# Reshaping an antibody Fv against L-dopachrome isomerase

The target is L-dopachrome isomerase from Trichuris muris: MPMITVASSVPADQIPVEFCSLLTDLLAAMLQKPRERVVVHLMSDQRVRVGNSDEPSVVASLSSIGKIGADFNQEHLNQLCSFFRKHLNVSPKNTVVRFVDLIPINVAWNGQLRDK

The starting Fv, numbered sequentially along each chain, is: VH: DVQLQESGPSLVKPSQTLSLTCSVTGDSIKNQPWSWIRKFPGNRLEYMGYVRYKGLTFYNPSLKSRISITRDTSKNQYYLDLNSVTTEDTATYYCANPNKGYWGQGTLVTVSA VL: DIVLTQSPATLSVTPGNSVSLSCRASQSVFHHVHWYQQKSHESPRLLIKFAFIRQSGIPSRFSGSGSGTDFTLSINSVETEDFGMYFCQQDFTDPETFGGGTKLEIK

A model of the two together, with the target as the first chain:
């Protein structure tokens, strides 16, 4: 169950209406998971500050059962940074991503744990 | 039901400015990038640039000194001006939002004396 | 600029047979390659986003694969309506660029 939360100082009216569906497609490709198993949570208009910058910023958390770790995270980051620059006009220097490798028993959806 | 329609002259003389209009129905141009893309004879496609929120633009560096993309949100239209054209600018011009798969029908512009 | 090289330039096929179209990028674009079909006198039609993601209304005989620099569009059991031009496009790095196209034609 891939999940991303995206907290951004970018106002909602500056974000494409298709942002969440496009990000769903990107995560499905990156993590090789079906689109229907991807969750995107966008929080616009947030008070987010990265270091000393007043520039638009993103703090994101990408979690997945597998495909997270040393062999994967840099490629995920490169793609997410490109996506956020393109669709939010946020530079990589103002983008922070937390990666979380999920244990299946700690993830639930549709009334069931994902320990299968 | 999103429709994009290009309009403008089909013939432009060298050294003049090529000016095109894209009329968009079924979606607002305010908050998304809206692009111009052209297809040369021989099927080569070139991404020209876009206009987005607050009129911010991106221009392909190959065109940067000659291209202007503007918009009028009250008419839900955006525009291409390409200055100092040559016969090499002969192409079919499309307005598009390629990320969503929206393209106009294209308009052939011939640059010739 | 990232150069996308498509091969072959022309591919002749009998309907019912399967084909693969190649797109190679001059540097890594990860999964940020998208595939379009353009039939004569029509505007381009988006088939596949992000190398793998078939768009709504696109038949299941179309599929995409690859990452990094090497990408493939596969058409299983080609139908007569599939003939036309196919382009790959990258949007990982500005400016966005397109491949030179592969013409799929009847044998």
């Amino acid at each position: 169950m891939p999940m991303i939360t995206v907290a951004s100082s970018v106002p909602a009216d500056q974000i494409p209406v298709e942002f969440c569906s496009l990000l769903t497609d990107l995560l499905a490709a990156m993590l090789q998971k079906p689109r229907e198993r991807v969750v995107v949570h966008l929080m616009s208009d947030q008070r987010v500050r990265v270091g000393n910058s007043d520039e638009p910023s993103v703090v994101a958390s990408l979690s997945s059962i597998g495909k997270i770790g040393a062999d994967f995270n840099q490629e995920h980051l490169n793609q997410l940074c490109s996506f956020f620059r393109k669709h939010l006009n946020v530079s990589p220097k103002n983008t922070v991503v937390r990666f979380v490798d999920l244990i299946p028993i700690n993830v639930a959806w549709n009334g069931q744990l994902r320990d299968k | 039901d999103v429709q994009l329609q290009e309009s403008g002259p089909s013939l432009v003389k060298p050294s003049q400015t090529l000016s095109l209009t894209c009329s968009v129905t079924g979606d607002s141009i305010k908050n998304q990038p809206w692009s111009w893309i052209r297809k040369f004879p021989g099927n080569r496609l070139e991404y020209m640039g876009y206009v987005r929120y607050k009129g911010l633009t991106f221009y392909n560096p190959s065109l940067k000194s000659r291209i202007s993309i503007t918009r009028d949100t009250s008419k839900n239209q955006y525009y291409l001006d390409l200055n100092s054209v040559t016969t090499e600018d002969t192409a079919t011009y499309y307005c598009a939002n390629p990320n969503k798969g929206y393209w106009g029908q294209g308009t052939l512009v011939t640059v010739s004396a | 600029d990232i150069v996308l090289t498509q091969s072959p330039a022309t591919l002749s096929v009998t309907p019912g047979n399967s084909v693969s179209l190649s797109c190679r990028a001059s540097q890594s674009v990860f999964h940020h390659v998208h595939w379009y079909q353009q039939k004569s006198h029509e505007s381009p039609r988006l088939l596949i986003k992000f190398a793998f993601i078939r768009q709504s209304g696109i038949p299941s005989r179309f599929s995409g694969s690859g990452s990094g620099t090497d990408f493939t569009l596969s058409i299983n059991s080609v139908e007569t309506e599939d003939f036309g031009m196919y382009f790959c496009q990258q949007d990982f790095t500005d400016p966005e660029t397109f491949g030179g196209g592969t013409k799929l034609e009847i044998k």

All structures and binding outcomes here are computational predictions, and none has been measured.

## 1. H:L56M

The binder bearing H:L56M is predicted to stick to the target about as well as the starting Fv, our first template. (H: and L: mark the binder's heavy and light chains; target residues have no prefix.) Neither leucine nor methionine keeps a steady hold on the target from this CDR-H2 position, which probably explains the tie. The template stays.

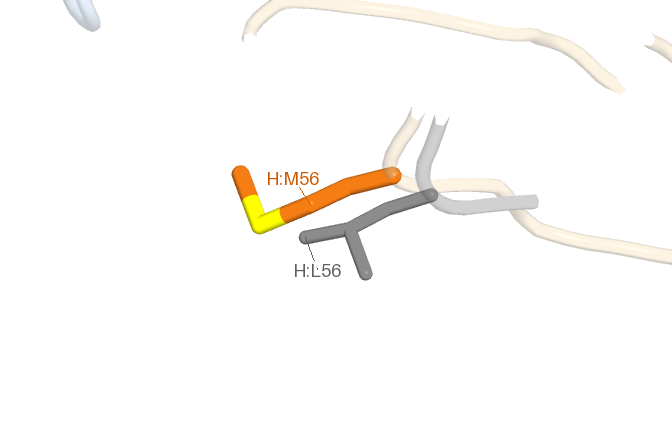
H:L56M has its old side chain in gray and its new one in orange, with no target residue (blue in close-ups) near enough to draw. These views use one predicted model apiece and draw its polar contacts as dashes; the discussion ignores those that don't recur across predictions.

## 2. H:R52S+L:D91S+L:F92W

The H:R52S+L:D91S+L:F92W variant is predicted to engage the target far less strongly than the template, and is dropped. In the template, H:Arg52 in CDR-H2 hydrogen-bonds to the Lys86 backbone. In CDR-L3, L:Asp91 forms a salt bridge with that lysine, while L:Phe92 lies against Asn78 and Ser82. The variant cannot be placed reliably on the target, so its contacts are unknown. Disrupting the grip around Lys86 is a plausible cause, but no single mutation can be blamed.

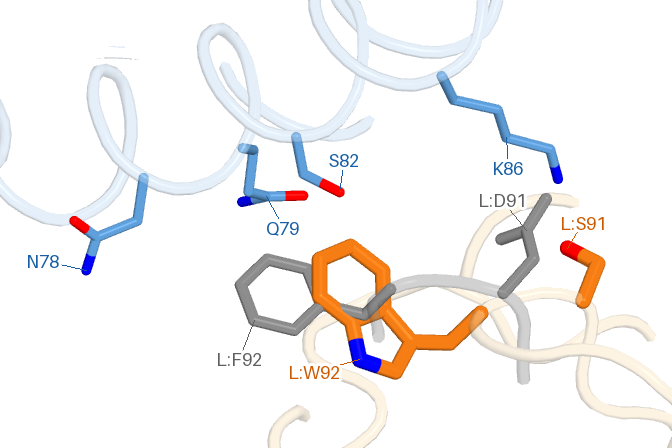
L:F92W and L:D91S appear with target residues Asn78, Gln79, Ser82 and Lys86.

## 3. H:K100R

If H:K100R is made, binding is expected to be better. Both lysine and arginine rest against Glu18 from CDR-H3, and both are positively charged. Neighbouring H:Asn99 gains a contact with Leu22, but it did so in variant 1 without benefit, so the contacts leave this gain unexplained. The variant becomes the template.

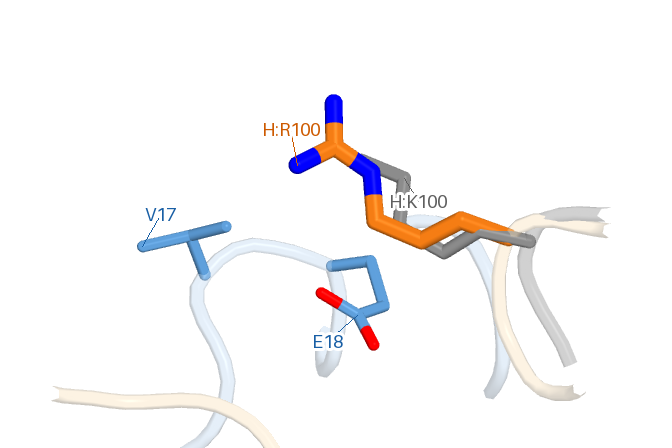
H:K100R is shown beside target residues Val17 and Glu18.

## 4. H:Q32S+H:P33F+L:I53V

The binder bearing H:Q32S+H:P33F+L:I53V is predicted to stick better than the template. In CDR-H1, H:Ser32 trades glutamine's contact with Val17 for a hydrogen bond to Glu18. H:Phe33 keeps proline's contact with Pro16 and also reaches Lys86 and His87, while nearby H:Asn31 gains hydrogen bonds to the backbone of Ile15 and Val17. In CDR-L2, the smaller L:Val53 stays against Asp25 but loses Arg35.

A closer fit of CDR-H1 may outweigh a few lost light-chain contacts, although the individual effects cannot be separated. All three mutations are carried forward.

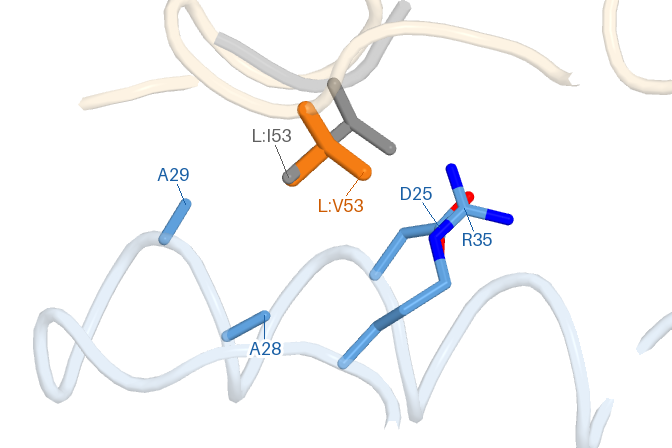
L:I53V is drawn with the target's Asp25, Ala28, Ala29 and Arg35.

## 5. H:R100S

The H:R100S variant is modelled as engaging the target about as strongly as the template. Serine only grazes Glu18, where arginine lay against it. Elsewhere, H:Asn31 picks up Gln14 and L:Lys49 forms a salt bridge with Asp25. Either these gains compensate or the long, positive side chain matters little in this template. Arginine stays.

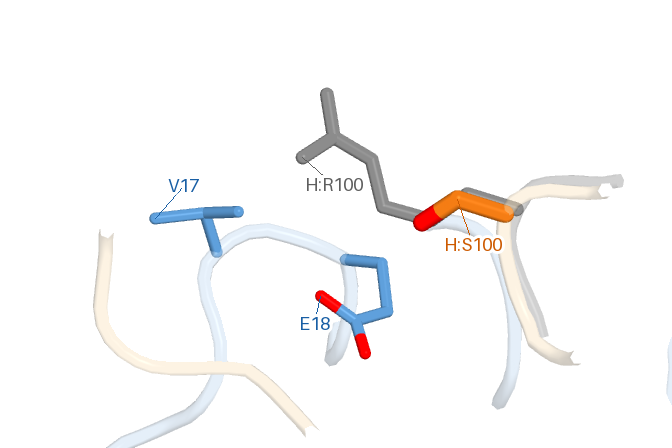
H:R100S appears alongside Val17 and Glu18 of the target.

## 6. H:N31H+H:R100Q+L:R54V

If H:N31H+H:R100Q+L:R54V is made, binding is expected to be comparable. H:His31 keeps asparagine's links to Asp13 and Val17 but loses those to Ala12 and Ile15. H:Gln100 adds a hydrogen bond to Glu18. In CDR-L2, the backbone of L:Val54 bonds to Arg35, where the original arginine had no lasting contact. Gains and losses may cancel, and none of the mutations is kept.

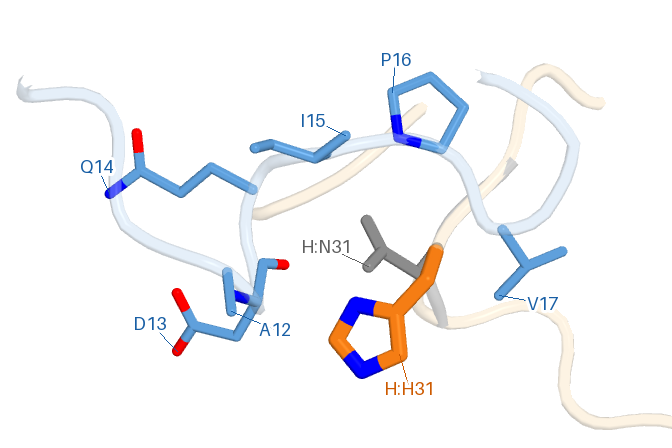
H:N31H is shown with the target stretch from Ala12 to Val17.

## 7. L:V53Q

The binder bearing L:V53Q is predicted to stick worse than the template. Locally, glutamine does more than valine, reaching Arg35 and hydrogen-bonding to the Asp25 backbone. However, L:His31 loses a hydrogen bond to Gln79, L:His32 leaves Leu26, and L:Asp91 loses its salt bridge with Lys86. The longer side chain may shift how the light chain sits, a reason to inspect the whole interface after any mutation. Valine stays.

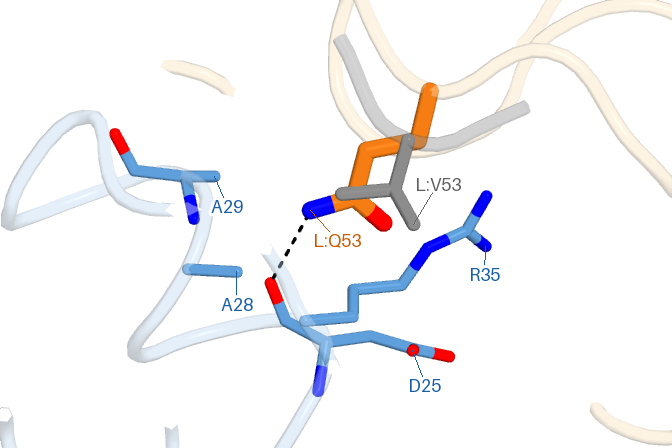
L:V53Q is drawn among target residues Asp25, Ala28, Ala29 and Arg35.

## 8. H:S32G

The H:S32G variant is predicted to engage the target about as strongly as the template. Glycine gives up serine's hydrogen bond to Glu18 and merely brushes Pro16, and H:Asn31 loses its backbone link to Val17. H:Asn99 now bonds to Glu18, however, which may make up the difference. The template is unchanged.

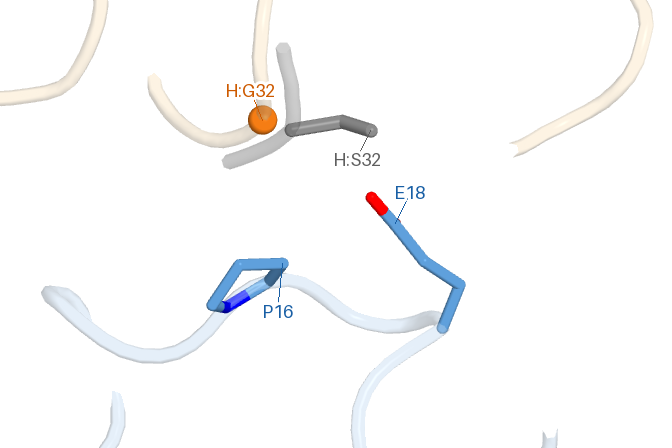
H:S32G appears with the target's Pro16 and Glu18.

## 9. H:F33Y

If H:F33Y is made, binding is expected to be poorer. Tyrosine still lies against Pro16 and His87 and adds hydrogen bonds to His87 and the Lys86 backbone, but phenylalanine's packing against Lys86 disappears. H:Arg52 also loses its bond to that backbone, and H:Tyr53 its bond to Gln14. The added hydroxyl may compete for a partner that is already satisfied. Phenylalanine stays.

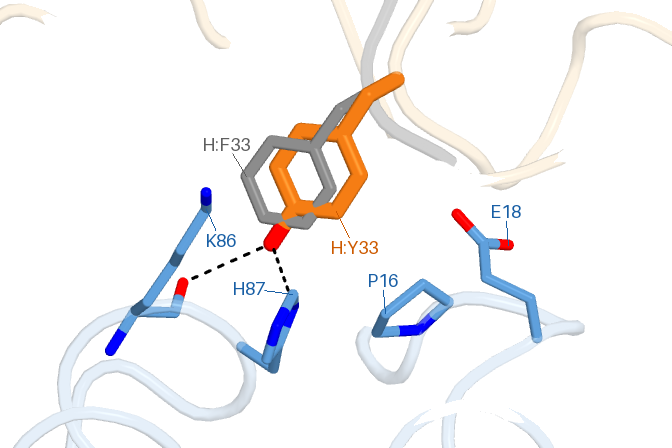
H:F33Y is shown with target residues Pro16, Glu18, Lys86 and His87.

## 10. L:F30N

The binder bearing L:F30N is predicted to stick less well than the template, and is set aside. The ring of L:Phe30 in CDR-L1 spans Glu75, Asn78 and Gln79 on a target helix, whereas asparagine reaches only Gln79. Even polar residues offer carbon-rich surface for a ring to cover, and losing that coverage is the likely cost.

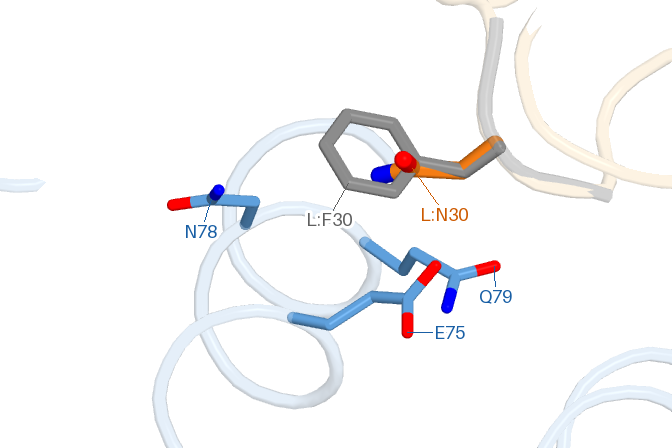
L:F30N is drawn beside the target's Glu75, Asn78 and Gln79.

## 11. H:N31W

The H:N31W variant is modelled as engaging the target less strongly than the template. Asparagine hydrogen-bonds to the backbone of Ala12, Asp13 and Ile15. Tryptophan loses these bonds, though it leans on Asp13 and Val17 and retains the main-chain link to Val17. A bulky indole probably suits this exposed backbone less well than a compact polar group. Asparagine stays.

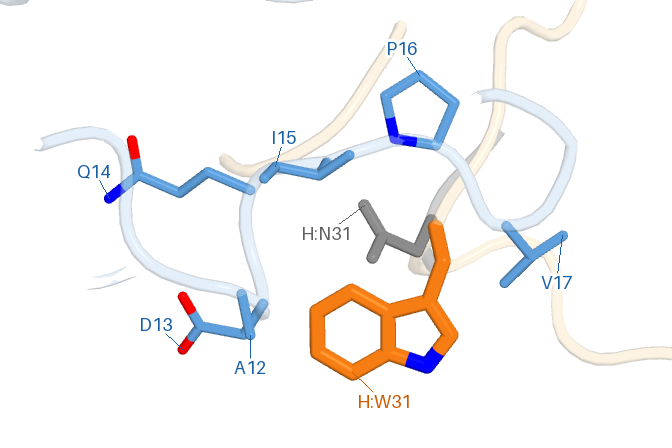
H:N31W appears with target residues Ala12 through Val17.

## 12. H:S32T

If H:S32T is made, predicted binding is much the same. Threonine also carries a hydroxyl and preserves the hydrogen bond to Glu18. Elsewhere, L:Asp94 gains a salt bridge with Arg85, while H:Asn31 loses its bonds to Asp13 and Ile15. Together with glycine, this suggests that various small residues fit here. Serine is retained.

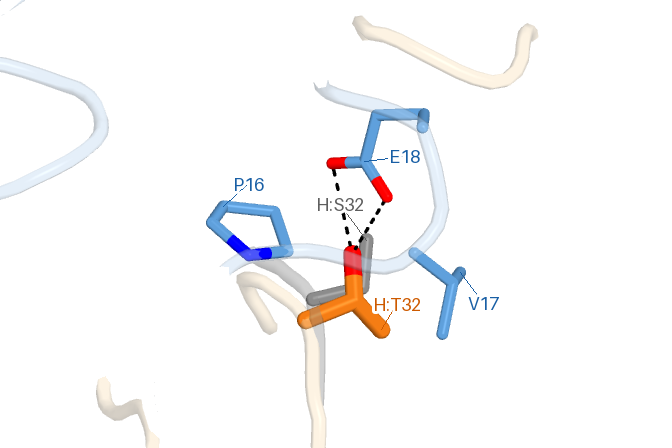
H:S32T is shown near Pro16, Val17 and Glu18 of the target.

## 13. L:F30V

The binder bearing L:F30V is predicted to stick worse than the template, and is not kept. Valine touches Glu75 and Gln79 but, like asparagine, misses Asn78. Since a small hydrophobic residue and a small polar one both fall short, the breadth of the ring seems to be what counts.

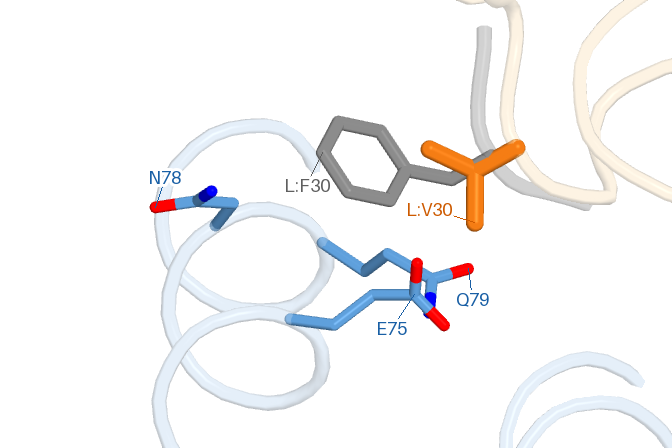
L:F30V is drawn with target residues Glu75, Asn78 and Gln79.

## 14. L:H32F

The L:H32F variant is predicted to engage the target more strongly than the template. Both rings sit against Leu26 and Gln79 from CDR-L1. Phenylalanine cannot make histidine's hydrogen bond to Gln79, and the salt bridge between L:Asp91 and Lys86 also goes. A plausible explanation is that a nonpolar ring suits Leu26 better and is easier to bury away from water. This variant becomes the template.

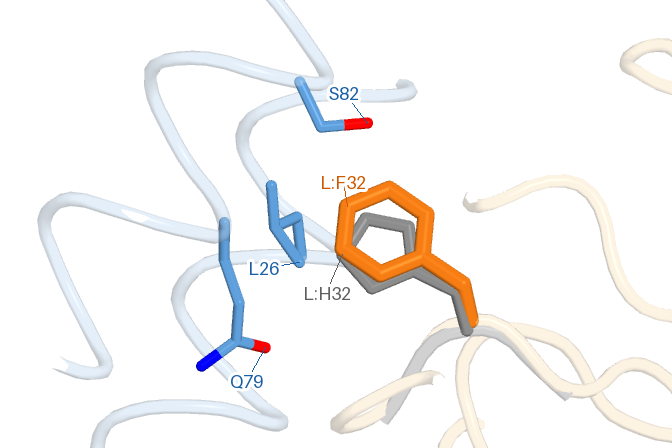
L:H32F appears with the target's Leu26, Gln79 and Ser82.

## 15. L:F30Y

If L:F30Y is made, binding is expected to be comparable. Tyrosine covers Glu75, Asn78 and Gln79 just as phenylalanine does, supporting the idea that the ring matters. Its added hydrogen bond to Asn78 brings no clear benefit, perhaps because it only replaces bonds to water. The template keeps phenylalanine.

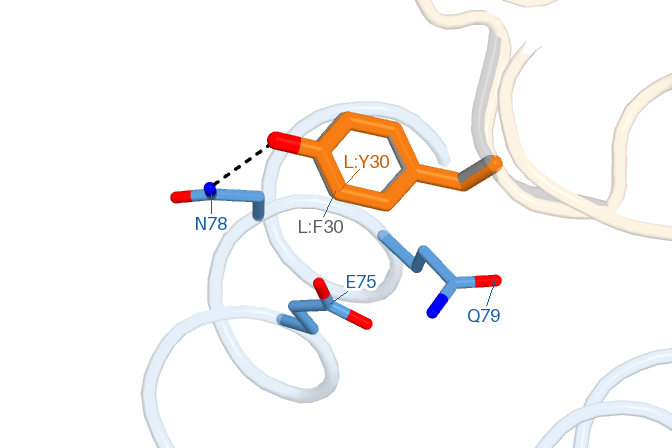
L:F30Y is shown against Glu75, Asn78 and Gln79 of the target.

## 16. H:Y50K+L:F30Y+L:V53W

The binder bearing H:Y50K+L:F30Y+L:V53W is predicted to stick worse than the template, and is dropped. In CDR-H2, H:Tyr50 hardly meets Lys86, and its replacement puts a positive charge close to that positive side chain. L:Trp53 spreads beyond Asp25 to Ala28, Ala29 and Arg35, while H:Asn31 and H:Phe33 lose contacts.

L:Tyr30 behaves as it did alone, when it was neutral. Suspicion therefore falls on charge repulsion, tryptophan's bulk, or both.

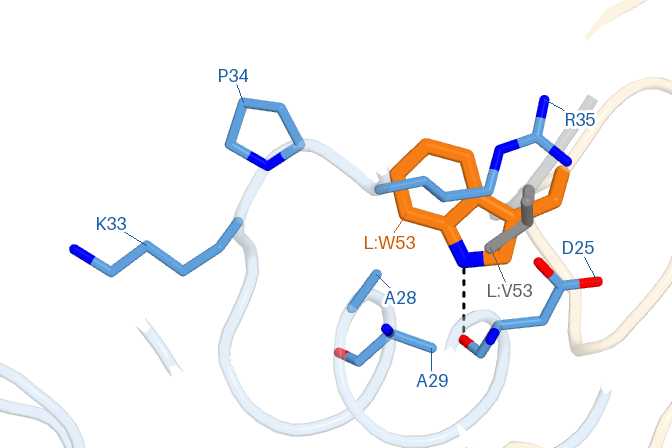
L:V53W is drawn with target residues including Asp25, Ala28, Ala29 and Arg35.

## 17. H:F33L

The H:F33L variant is modelled as engaging the target about as strongly as the template. Leucine keeps the contact with Pro16 but does not reach Lys86 or His87. Hydrophobic contact with the proline may be enough, which cautions against crediting the gain in variant 4 to phenylalanine's reach. The template is unchanged.

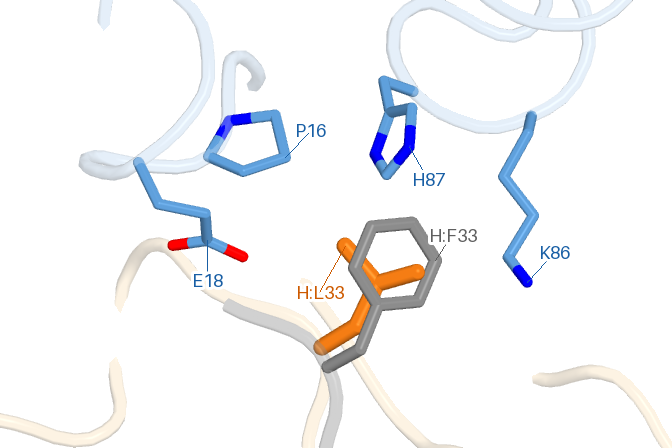
H:F33L appears with the target's Pro16, Glu18, Lys86 and His87.

## 18. H:Y53Q

If H:Y53Q is made, predicted binding is about the same. In CDR-H2, tyrosine rests on Gln14 and hydrogen-bonds to Asn89. Glutamine keeps Gln14 and exchanges Asn89 for Asp13 and the Ile15 backbone. H:Lys54 gains a salt bridge with Asp13, but H:Asn31 loses its bonds to Asp13 and Ile15, so the contacts seem merely redistributed. Tyrosine stays.

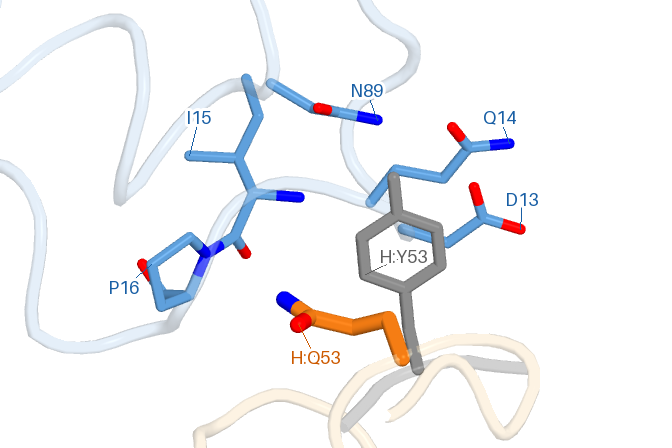
H:Y53Q is shown with target residues Asp13 through Pro16 and Asn89.

## The resulting design

The best design carries H:Q32S+H:P33F+H:K100R+L:H32F+L:I53V, from variants 3, 4 and 14. It is predicted to bind far better than the starting Fv, with a confidently modelled interface.

Its sequence is: VH: DVQLQESGPSLVKPSQTLSLTCSVTGDSIKNSFWSWIRKFPGNRLEYMGYVRYKGLTFYNPSLKSRISITRDTSKNQYYLDLNSVTTEDTATYYCANPNRGYWGQGTLVTVSA VL: DIVLTQSPATLSVTPGNSVSLSCRASQSVFHFVHWYQQKSHESPRLLIKFAFVRQSGIPSRFSGSGSGTDFTLSINSVETEDFGMYFCQQDFTDPETFGGGTKLEIK

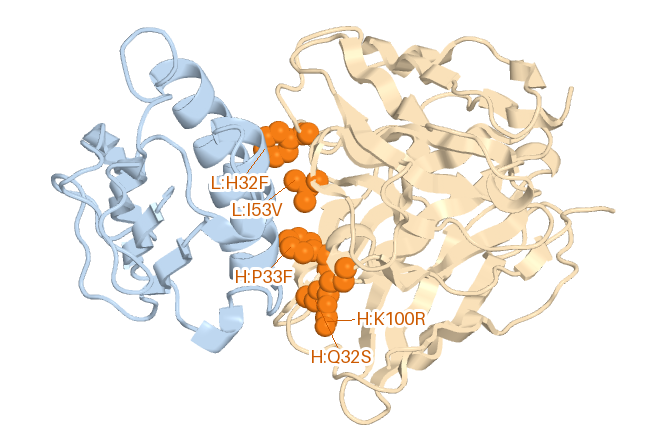
The whole final complex shows the target in pale blue, the binder in pale orange and the mutated side chains as orange spheres.

## What this target wants from a binder

On the light chain, the predictions favor aromatic rings against the target's helices. L:30 needs a broad ring, phenylalanine or tyrosine, across Glu75, Asn78 and Gln79, and L:32 prefers phenylalanine to histidine beside Leu26. L:Phe50, L:Phe52 and L:Phe92 extend this surface, and L:Glu96 pairs with Lys86, though none was tested alone.

On the heavy chain, they favor a compact polar residue at H:31 facing the target's backbone, a small residue at H:32, and phenylalanine or leucine at H:33 against Pro16. Arginine improves on lysine at H:100 near Glu18, although serine does as well in a later template. H:Arg52, which bonds to the backbone around Lys86, is prudent to keep, while H:53 and H:56 tolerate the substitutions tried.

The predictions argue against shrinking L:30, or placing tryptophan at H:31, tyrosine at H:33 or glutamine at L:53. Less certainly, because the evidence comes from combined mutations, they discourage tryptophan at L:53, stripping away the partners of Lys86, and bringing a new positive charge close to its side chain.